# Remodelling a nanobody against a probable zinc-binding domain

The target came from a probable zinc-binding domain-containing protein: MSTGGHSVSYQDKTIKCRDCGQDFVFSASEQQFFAEKGFTNEPKRCPTCRRAKRDSTSSAQGNQRTW

The starting binder was this nanobody: QVQLVESGGGLVQAGGSLRLSCAASGSISSDNVMGWYRQAPGKERELVAAITSSDLEIYADSVKGRFTISRDNAKNTVYLQMNSLKPEDTAVYYCNFRAFRRASGRLLSRHYWGKGTPVTVSS

A model of the two together, with the target as the first chain:
Amino acid sequence: MSTGGHSVSYQDKTIKCRDCGQDFVFSASEQQFFAEKGFTNEPKRCPTCRRAKRDSTSSAQGNQRTW
Amino acid sequence: QVQLVESGGGLVQAGGSLRLSCAASGSISSDNVMGWYRQAPGKERELVAAITSSDLEIYADSVKGRFTISRDNAKNTVYLQMNSLKPEDTAVYYCNFRAFRRASGRLLSRHYWGKGTPVTVSS
């Protein structure tokens, strides 16, 4: 079933976390959002490691985009 | 079906800081993106920052290193910390909630918008 003027073809993608080595999902919705905003980079960290990095104090590295 | 309550805007001197908040309530799906857009007079609405439900963060180039987005998933609230503000950051800032759902194998989404909160940065 297809409606509207937007074609959606993304499927969930499994990626290996560079910090802990566990597989995580880069979801179809996240892929669509990234593509719509012109971002082509994939996440490198699972949500758990991503959250741990965010909660870390004194890690103010402004040169990473979202992860 | 999703209501957004924004706060935190106002008038601030250049170099100053503000923190915007936006709480979402109602039918909150787990698959969503929350974020902030802004619109200055005579300009188009532009993305400022967004954060996914898995804490992926995206920033416009013009605000990288100065603005930080975060979210509290327990409260369904998104925050925008705005530091080192410049007069060119003057705009109405809009909270956006984008809910995704699948229907018959298709990925669909709906946008909900806040009413906007004015931010003025004076020199």
């Amino acid at each position: 079933m297809s409606t509207g003027g937007h074609s959606v073809s993304y499927q969930d993608k499994t990626i290996k976390c560079r910090d802990c080595g566990q597989d995580f999902v880069f979801s179809a919705s996240e892929q669509q959002f990234f593509a719509e905003k012109g971002f082509t980079n994939e996440p490198k960290r699972c949500p758990t490691c991503r959250r741990a990095k965010r909660d870390s104090t004194s890690s103010a590295q402004g040169n990473q985009r979202t992860w | 079906q999703v209501q957004l309550v924004e706060s935190g805007g106002g008038l601030v001197q250049a170099g100053g800081s503000l923190r915007l908040s936006c709480a979402a309530s109602g039918s909150i799906s787990s698959d969503n993106v929350m974020g902030w857009y802004r619109q200055a007079p005579g300009k188009e609405r532009e993305l400022v920052a967004a954060i996914t439900s898995s804490d992926l963060e995206i920033y416009a180039d013009s605000v990288k290193g100065r603005f930080t987005i975060s979210r509290d998933n327990a409260k369904n609230t998104v925050y925008l910390q705005m530091n080192s503000l410049k007069p060119e950051d003057t705009a109405v800032y809009y909270c956006n909630f984008r809910a995704f759902r699948r229907a018959s194998g298709r990925l669909l989404s709906r946008h909900y918008w806040g009413k906007g909160t004015p931010v003025t940065v004076s020199s």

Every structure and outcome here was computed, so each verdict reflects a model's reading of the interface and not an experiment. Residues are numbered sequentially along each chain, without an antibody scheme.

Let's begin with the site. The target offered an aromatic patch of Phe26, Phe33, Phe34, Phe39 and Trp67, bordered by acidic Glu30 and Glu36 and by basic Lys37, Arg50, Arg51 and Arg54. The nanobody's CDR2 loop covered much of this surface, while CDR1 and CDR3 gathered around the target helix carrying Ala28, Ser29, Gln32 and Phe33. Two framework residues reached target Lys37.

Each step mutated the binder's best version so far, which we'll call the parent sequence.

## 1. Asp31 to Ala, Leu56 to Asp

In CDR1, Asp31 hydrogen-bonded to target Ser29. In CDR2, Leu56 nestled among target Phe26, Glu30, Phe34, Pro43, Arg50 and Trp67. Replacing them with Ala and Asp was predicted to weaken binding, so the parent sequence stayed.

The calculation could no longer place the binder reliably. Burying a charge among aromatic rings was the likely problem, although alanine also gave up a hydrogen-bonding group.

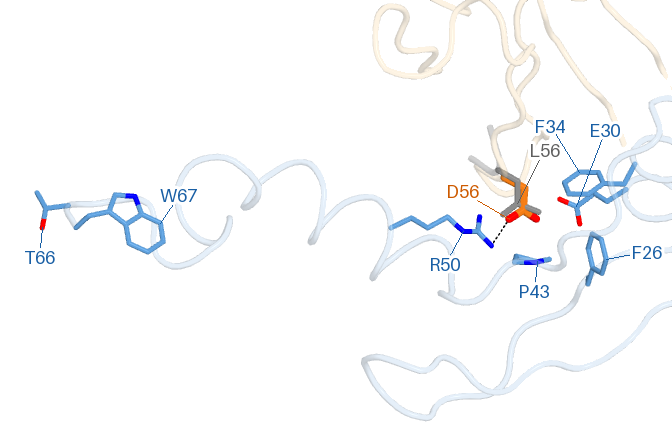
Binder Leu56 to Asp is shown among target Phe26, Phe34, Pro43 and Trp67, with the old side chain gray, the new one orange and target residues blue. Throughout, dashed lines are the polar contacts of just the one model drawn; the discussion ignores those that don't recur across predictions.

## 2. Asp55 to Glu, Tyr59 to Arg

Both mutations fell in CDR2, where Asp55 formed salt bridges with target Arg51 and Arg54, and Tyr59 grazed target Phe39 and Arg65. Predicted binding was essentially unchanged, and neither was kept.

Glu55 made both salt bridges, suggesting that charge mattered more than length. Arg59 found no lasting partner, and binder Leu56 lost touch with target Trp67.

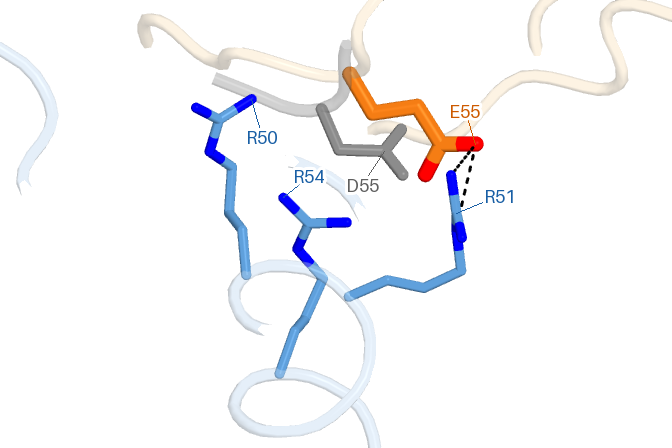
Binder Asp55 to Glu appears beside target Arg50, Arg51 and Arg54.

## 3. Asp31 to Ser, Ala103 to Ser

Next, serine replaced both Asp31, the partner of target Ser29, and CDR3's Ala103, which had no consistent contact. The pair was predicted to be tolerated, without a gain to carry forward.

Ser31 preserved the hydrogen bond, and Ser103 remained uninvolved. Apparently a small polar group could serve at position 31 without a charge.

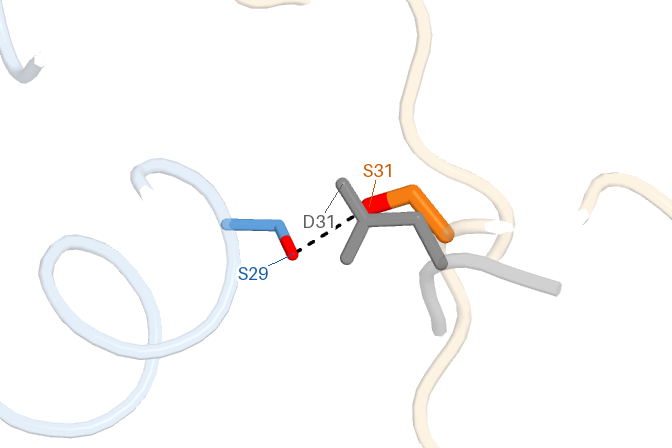
Binder Asp31 to Ser appears with target Ser29.

## 4. Ser54 to Asn, Asp55 to Glu

CDR2's Ser54 hydrogen-bonded to target Glu30 and Arg50 and touched Pro47, while its neighbour Asp55 paired with target Arg51 and Arg54. The calculation was indifferent to these mutations, and the parent sequence stood.

Asn54 retained the bond to target Glu30 and a backbone bond to Arg50. Glu55 kept only the salt bridge to target Arg51, but added a backbone bond to Arg50. Gains and losses may have cancelled.

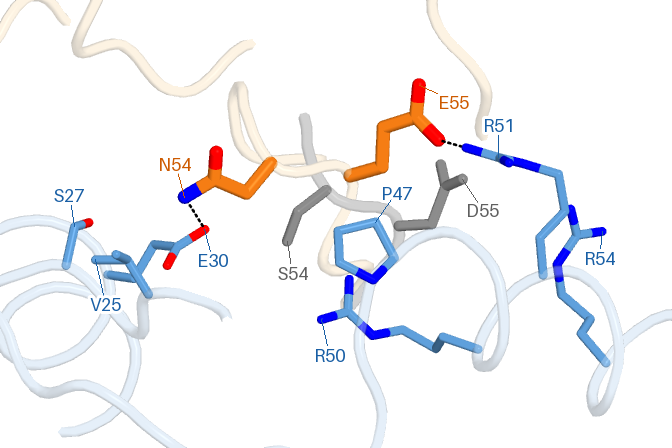
Binder Ser54 to Asn and Asp55 to Glu are shown with target Glu30, Pro47, Arg50, Arg51 and Arg54.

## 5. Arg102 to Tyr, Arg106 to Lys

Over in CDR3, Arg102 brushed target Asp12 and Ala28, and Arg106 had no regular partner. Exchanging them left predicted binding much as before, so they were not retained.

Tyr102 only skimmed target Tyr10, as Lys106 did target His6, and binder Leu56 lost target Trp67. Both mutated positions probably lay too far out to contribute much.

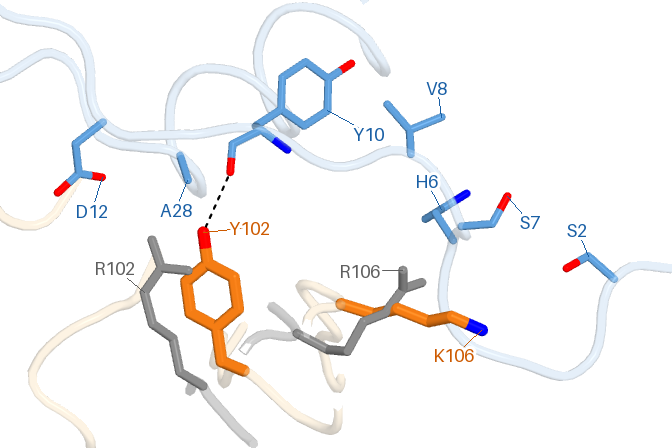
Binder Arg102 to Tyr and Arg106 to Lys appear near target His6, Tyr10, Asp12 and Ala28.

## 6. Arg98 to Lys, Ser104 to Leu

In the same loop, Arg98 formed a salt bridge with target Glu36, while Ser104 made no persistent contact. These mutations were predicted to be neutral and were set aside.

Lys98 held the bridge and leaned against target Phe33, so either positive side chain seemed adequate. Leu104 found nothing to settle against.

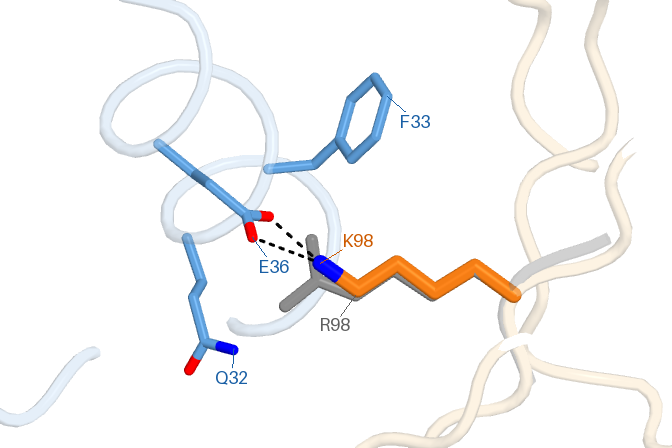
Binder Arg98 to Lys is shown with target Gln32, Phe33 and Glu36.

## 7. Arg106 to Phe, Leu107 to Val

Unlike the unengaged Arg106, CDR3's Leu107 rested on target Ala28, Ser29 and Gln32. With Phe and Val in their places, predicted binding was neither stronger nor weaker, and the parent sequence remained.

Val107 covered the same residues and added a backbone hydrogen bond to target Gln32, while Phe106 stayed unengaged. A smaller aliphatic group apparently sufficed against this helix.

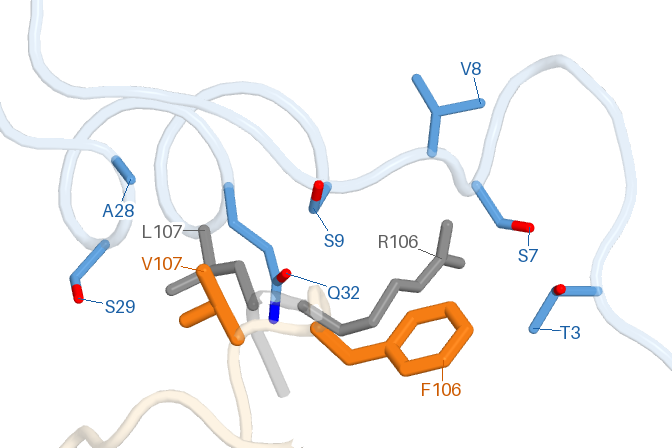
Binder Leu107 to Val and Arg106 to Phe appear with target Ala28, Ser29 and Gln32.

## 8. Ile58 to Leu, His111 to Asp

CDR2's Ile58 lay against target Phe33, Phe34 and Phe39, whereas CDR3's His111 had no stable contact. This pair was predicted to strengthen binding, and both mutations entered the parent sequence.

Leu58 met the same rings, and Asp111 gained no partner. Binder Arg98 now touched target Phe33 but approached the like-charged Lys37, and binder Leu56 lost target Glu30. Leucine's branching may have suited the rings better, though the two mutations were never separated.

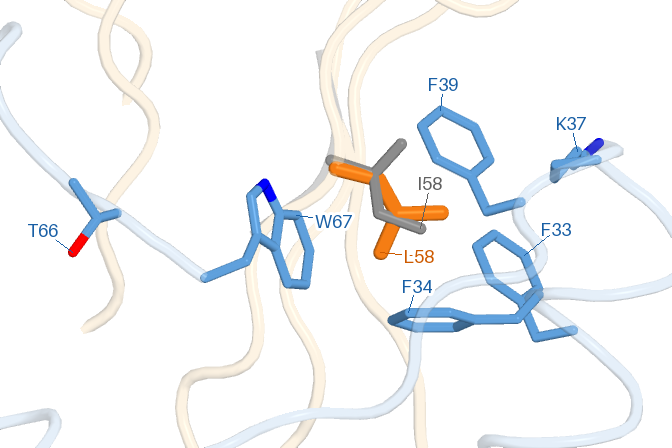
Binder Ile58 to Leu is shown among target Phe33, Phe34, Phe39 and Trp67.

## 9. Leu56 to Ile, Phe100 to Tyr

At this point Leu56 contacted target Phe26, Phe34, Pro43 and Arg50, and CDR3's Phe100 sat against target Ser29. The calculation favored the two mutations, and both were carried forward.

Ile56 kept those neighbours and also reached target Trp67. Tyr100 stayed on target Ser29, while binder Arg98 left target Phe33. A snugger fit in the aromatic pocket is plausible, but the tyrosine may share the credit.

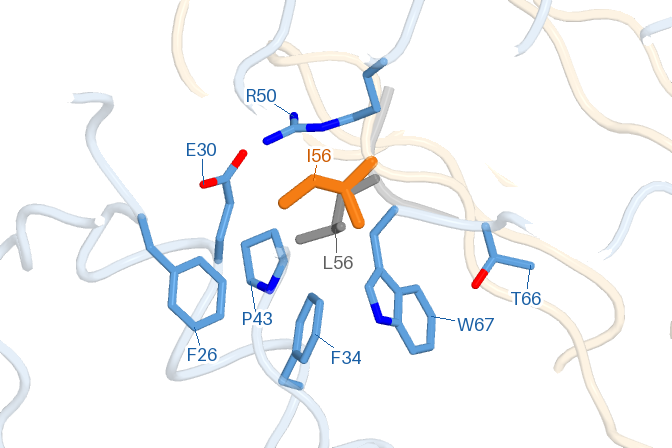
Binder Leu56 to Ile appears among target Phe26, Phe34, Pro43, Arg50 and Trp67.

## 10. Asp55 to Arg, Leu107 to Tyr

Asp55 had salt bridges to target Arg51 and Arg54, plus a backbone bond to the latter. Leu107 still covered target Ala28, Ser29 and Gln32. Mutating both was predicted to be severely damaging, and the variant was dropped.

Arg55 lost those bonds and put a positive charge beside target Arg51, while Tyr107 touched only target Ala28. Repulsion and poorer packing probably compounded each other.

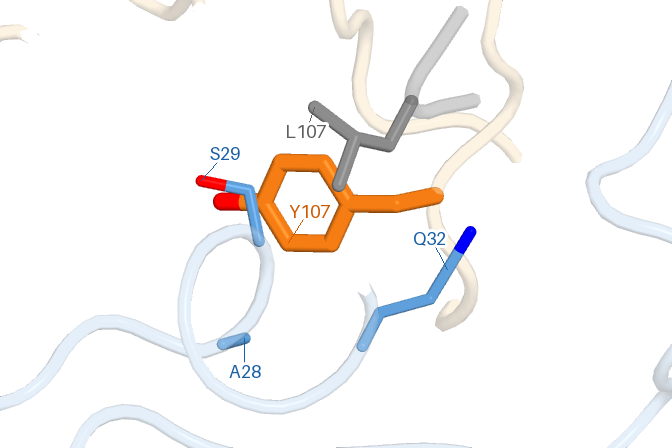
Binder Leu107 to Tyr is shown with target Ala28, Ser29 and Gln32.

## 11. Tyr100 to Phe, Leu107 to Tyr

Here Tyr100, lying on target Ser29, reverted to Phe, and tyrosine again replaced Leu107 on the target helix. Predicted binding was weaker, so the parent sequence was kept.

The binder shifted. Phe100 touched target Ser29 and Phe33, and Arg98 regained that ring, but Tyr107 missed target Gln32. Binder Ile56 and Leu58 both lost target Trp67, suggesting that changes in CDR3 could unsettle CDR2.

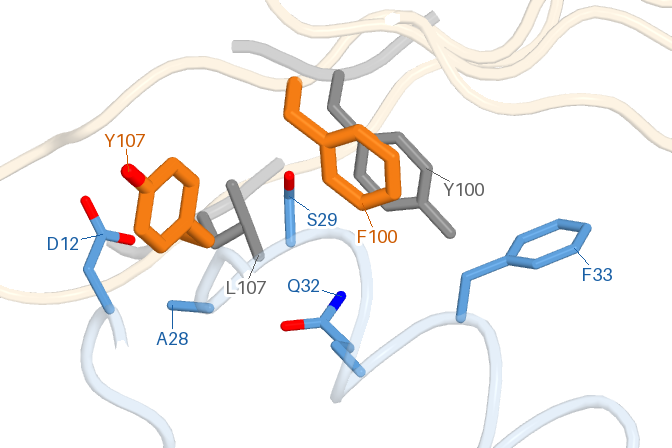
Binder Leu107 to Tyr and Tyr100 to Phe appear with target Ala28, Ser29, Gln32 and Phe33.

## 12. Ile56 to Met, Leu58 to Ile

Back in CDR2, Ile56 filled its pocket, and Leu58 by now touched target Trp67 as well as Phe33, Phe34 and Phe39. The mutations were predicted to diminish binding and were discarded.

Met56 kept the pocket contacts and added target Glu30, and binder Arg102 gained a salt bridge to target Asp12. Ile58, however, lost target Trp67. That loss, or methionine's flexibility, may have outweighed the additions.

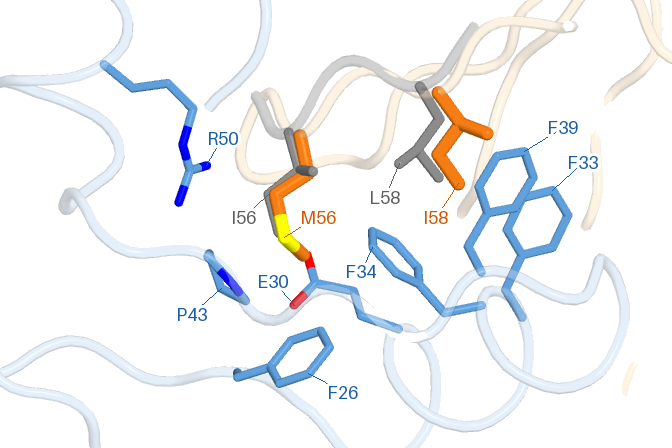
Binder Ile56 to Met and Leu58 to Ile are shown among target Phe26, Glu30, Phe33, Phe34 and Phe39.

## 13. Thr52 to Tyr, Leu107 to Tyr

CDR2's Thr52 both touched and hydrogen-bonded to target Glu30, while Leu107 lay along target Ala28, Ser29 and Gln32. Tyrosine at both positions was strongly disfavored by the calculation and went no further.

No dependable arrangement emerged, so we have no new contacts to inspect. A large ring probably crowded the space threonine had occupied, adding to any cost of Tyr107.

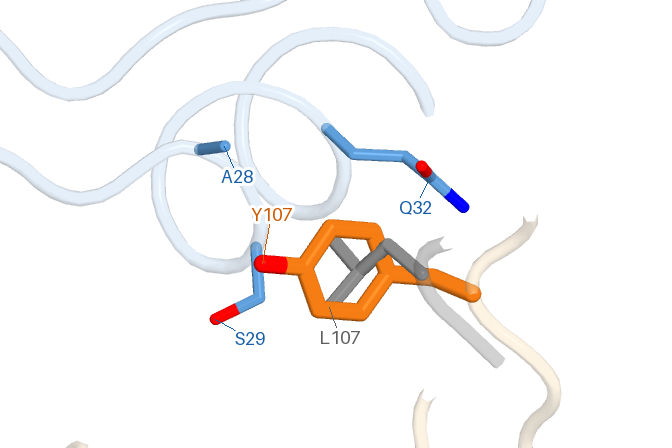
Binder Leu107 to Tyr appears beside target Ala28, Ser29 and Gln32.

## 14. Ser54 to Thr, Glu57 to Asp

Ser54 hydrogen-bonded to target Glu30 and Arg50, and Glu57, also in CDR2, lay against target Arg54 in a salt bridge. These mutations were predicted to boost binding, giving a new parent sequence.

Thr54 preserved serine's bonds. Asp57 kept the bridge and gained a backbone hydrogen bond to target Trp67. The shorter acid may have drawn the loop closer, or threonine may have stiffened it, but neither was tested alone.

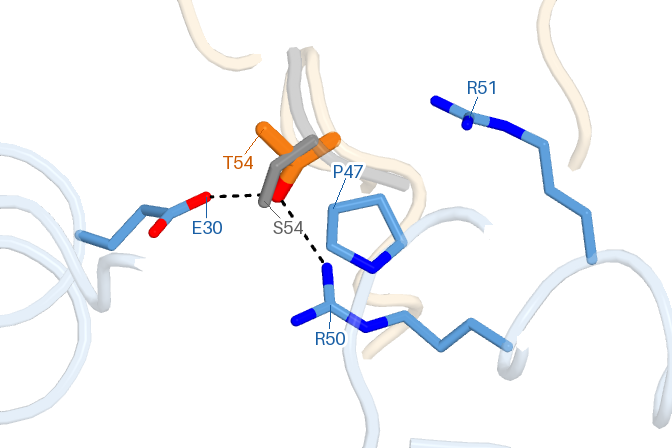
Binder Ser54 to Thr is shown with target Glu30, Pro47, Arg50 and Arg51.

## 15. Ile51 to Phe, Leu107 to Arg

CDR2's Ile51 had no sustained contact, and Leu107 retained target Ala28, Ser29 and Gln32. Their replacements were predicted to be tolerated but brought no advantage, and were not adopted.

Phe51 reached target Arg54, and packing against target Glu30 passed from binder Thr52 to Thr54. Arg107 lay on target Ala28 and Ser29, hydrogen-bonded to Ser29 and formed a salt bridge with Asp12. Those polar contacts perhaps compensated for losing target Gln32.

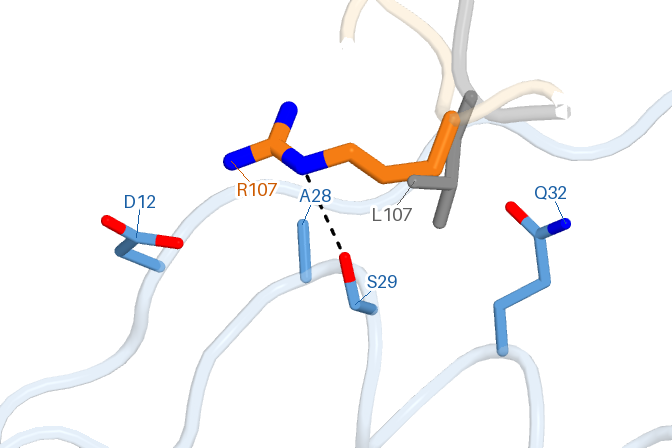
Binder Leu107 to Arg appears with target Asp12, Ala28, Ser29 and Gln32.

## 16. Val33 to Ile, Asp57 to Thr

CDR1's Val33 touched target Phe33, while Asp57 linked target Arg54 and Trp67. After these mutations, predicted binding was far weaker, and the parent sequence stood.

Ile33 still met the same ring, but Thr57 held neither partner. Binder Asp55 traded its backbone bond to target Arg54 for a salt bridge, and framework Leu47 lost target Phe39. Removing the acid was the likelier cause, although isoleucine cannot be cleared.

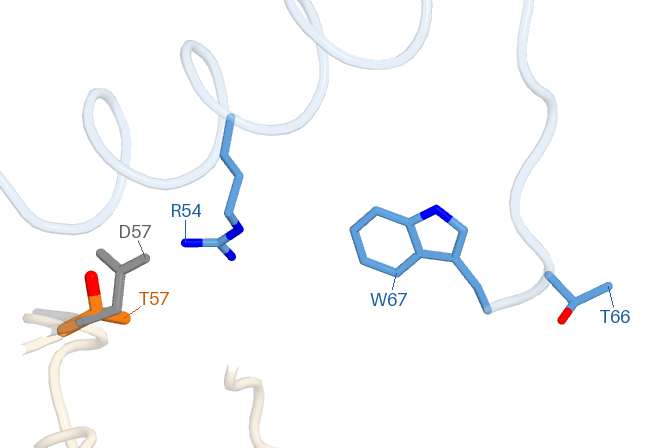
Binder Asp57 to Thr is shown beside target Arg54, Thr66 and Trp67.

## 17. Val33 to Phe, Arg102 to Phe

Phenylalanine replaced both Val33, which contacted target Phe33, and Arg102, which now just grazed target Tyr10 and Ala28. The calculation showed no real preference, so neither was kept.

The binder's new Phe33 spread across target Ser29, Glu30 and Phe33, and Phe102 settled on target Ala28. Binder Arg98 gained target Phe33, while Asp55 lost its packing against target Arg51. The contacts don't explain why this broader coverage brought no benefit.

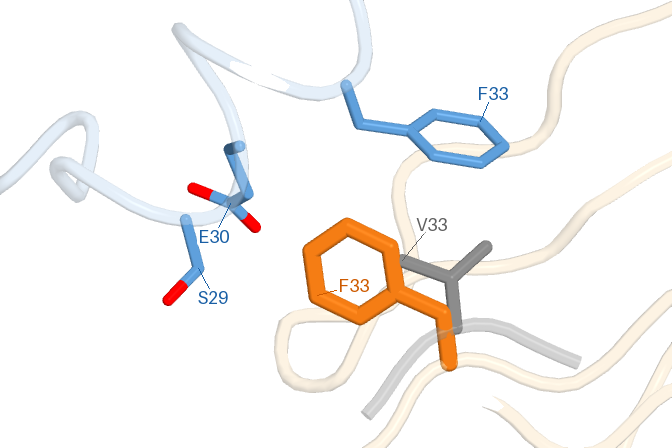
Binder Val33 to Phe appears with target Ser29, Glu30 and Phe33.

## The resulting design and what the target wants

The best design came from step 14: QVQLVESGGGLVQAGGSLRLSCAASGSISSDNVMGWYRQAPGKERELVAAITSTDIDLYADSVKGRFTISRDNAKNTVYLQMNSLKPEDTAVYYCNFRAYRRASGRLLSRDYWGKGTPVTVSS

It carried Ser54 to Thr, Leu56 to Ile, Glu57 to Asp, Ile58 to Leu, Phe100 to Tyr and His111 to Asp. Its interface was modelled with confidence, and its predicted binding was far stronger than at the start.

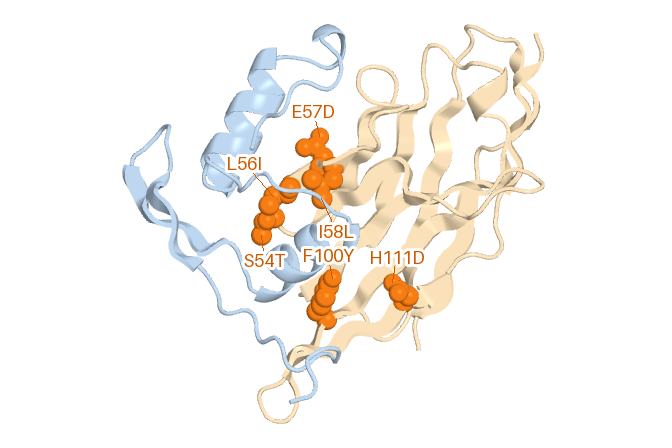
The final complex shows the target in pale blue and the binder in pale orange, with side chains that differ from the start as orange spheres.

So what should we take away? Mutations came in pairs, which makes single-position lessons inferences, but the predictions favored an interface centred on CDR2. They preferred branched aliphatic side chains, binder Ile56 and Leu58, against the target's aromatic patch. Around these, they favored compact hydrogen-bonding residues at binder positions 52 and 54 for target Glu30, and acids at 55 and 57 for target Arg51 and Arg54.

In support, the predictions accepted binder Asp or Ser at 31, Val or Phe at 33, and Arg or Lys at 98. Tyr100 belonged to a favored pair, and position 107 took Leu, Val or Arg. Framework Tyr37 and Leu47 engaged target Lys37 but were never varied, while changes at binder positions 102 to 104 and 106 offered little.

Finally, the predictions argued against a charge at binder position 56, reversing the charge at 55, removing the acid at 57, and tyrosine at 52 or 107. What they rewarded were largely subtle changes of shape that kept the hydrophobic centre and its charged rim matched to the target.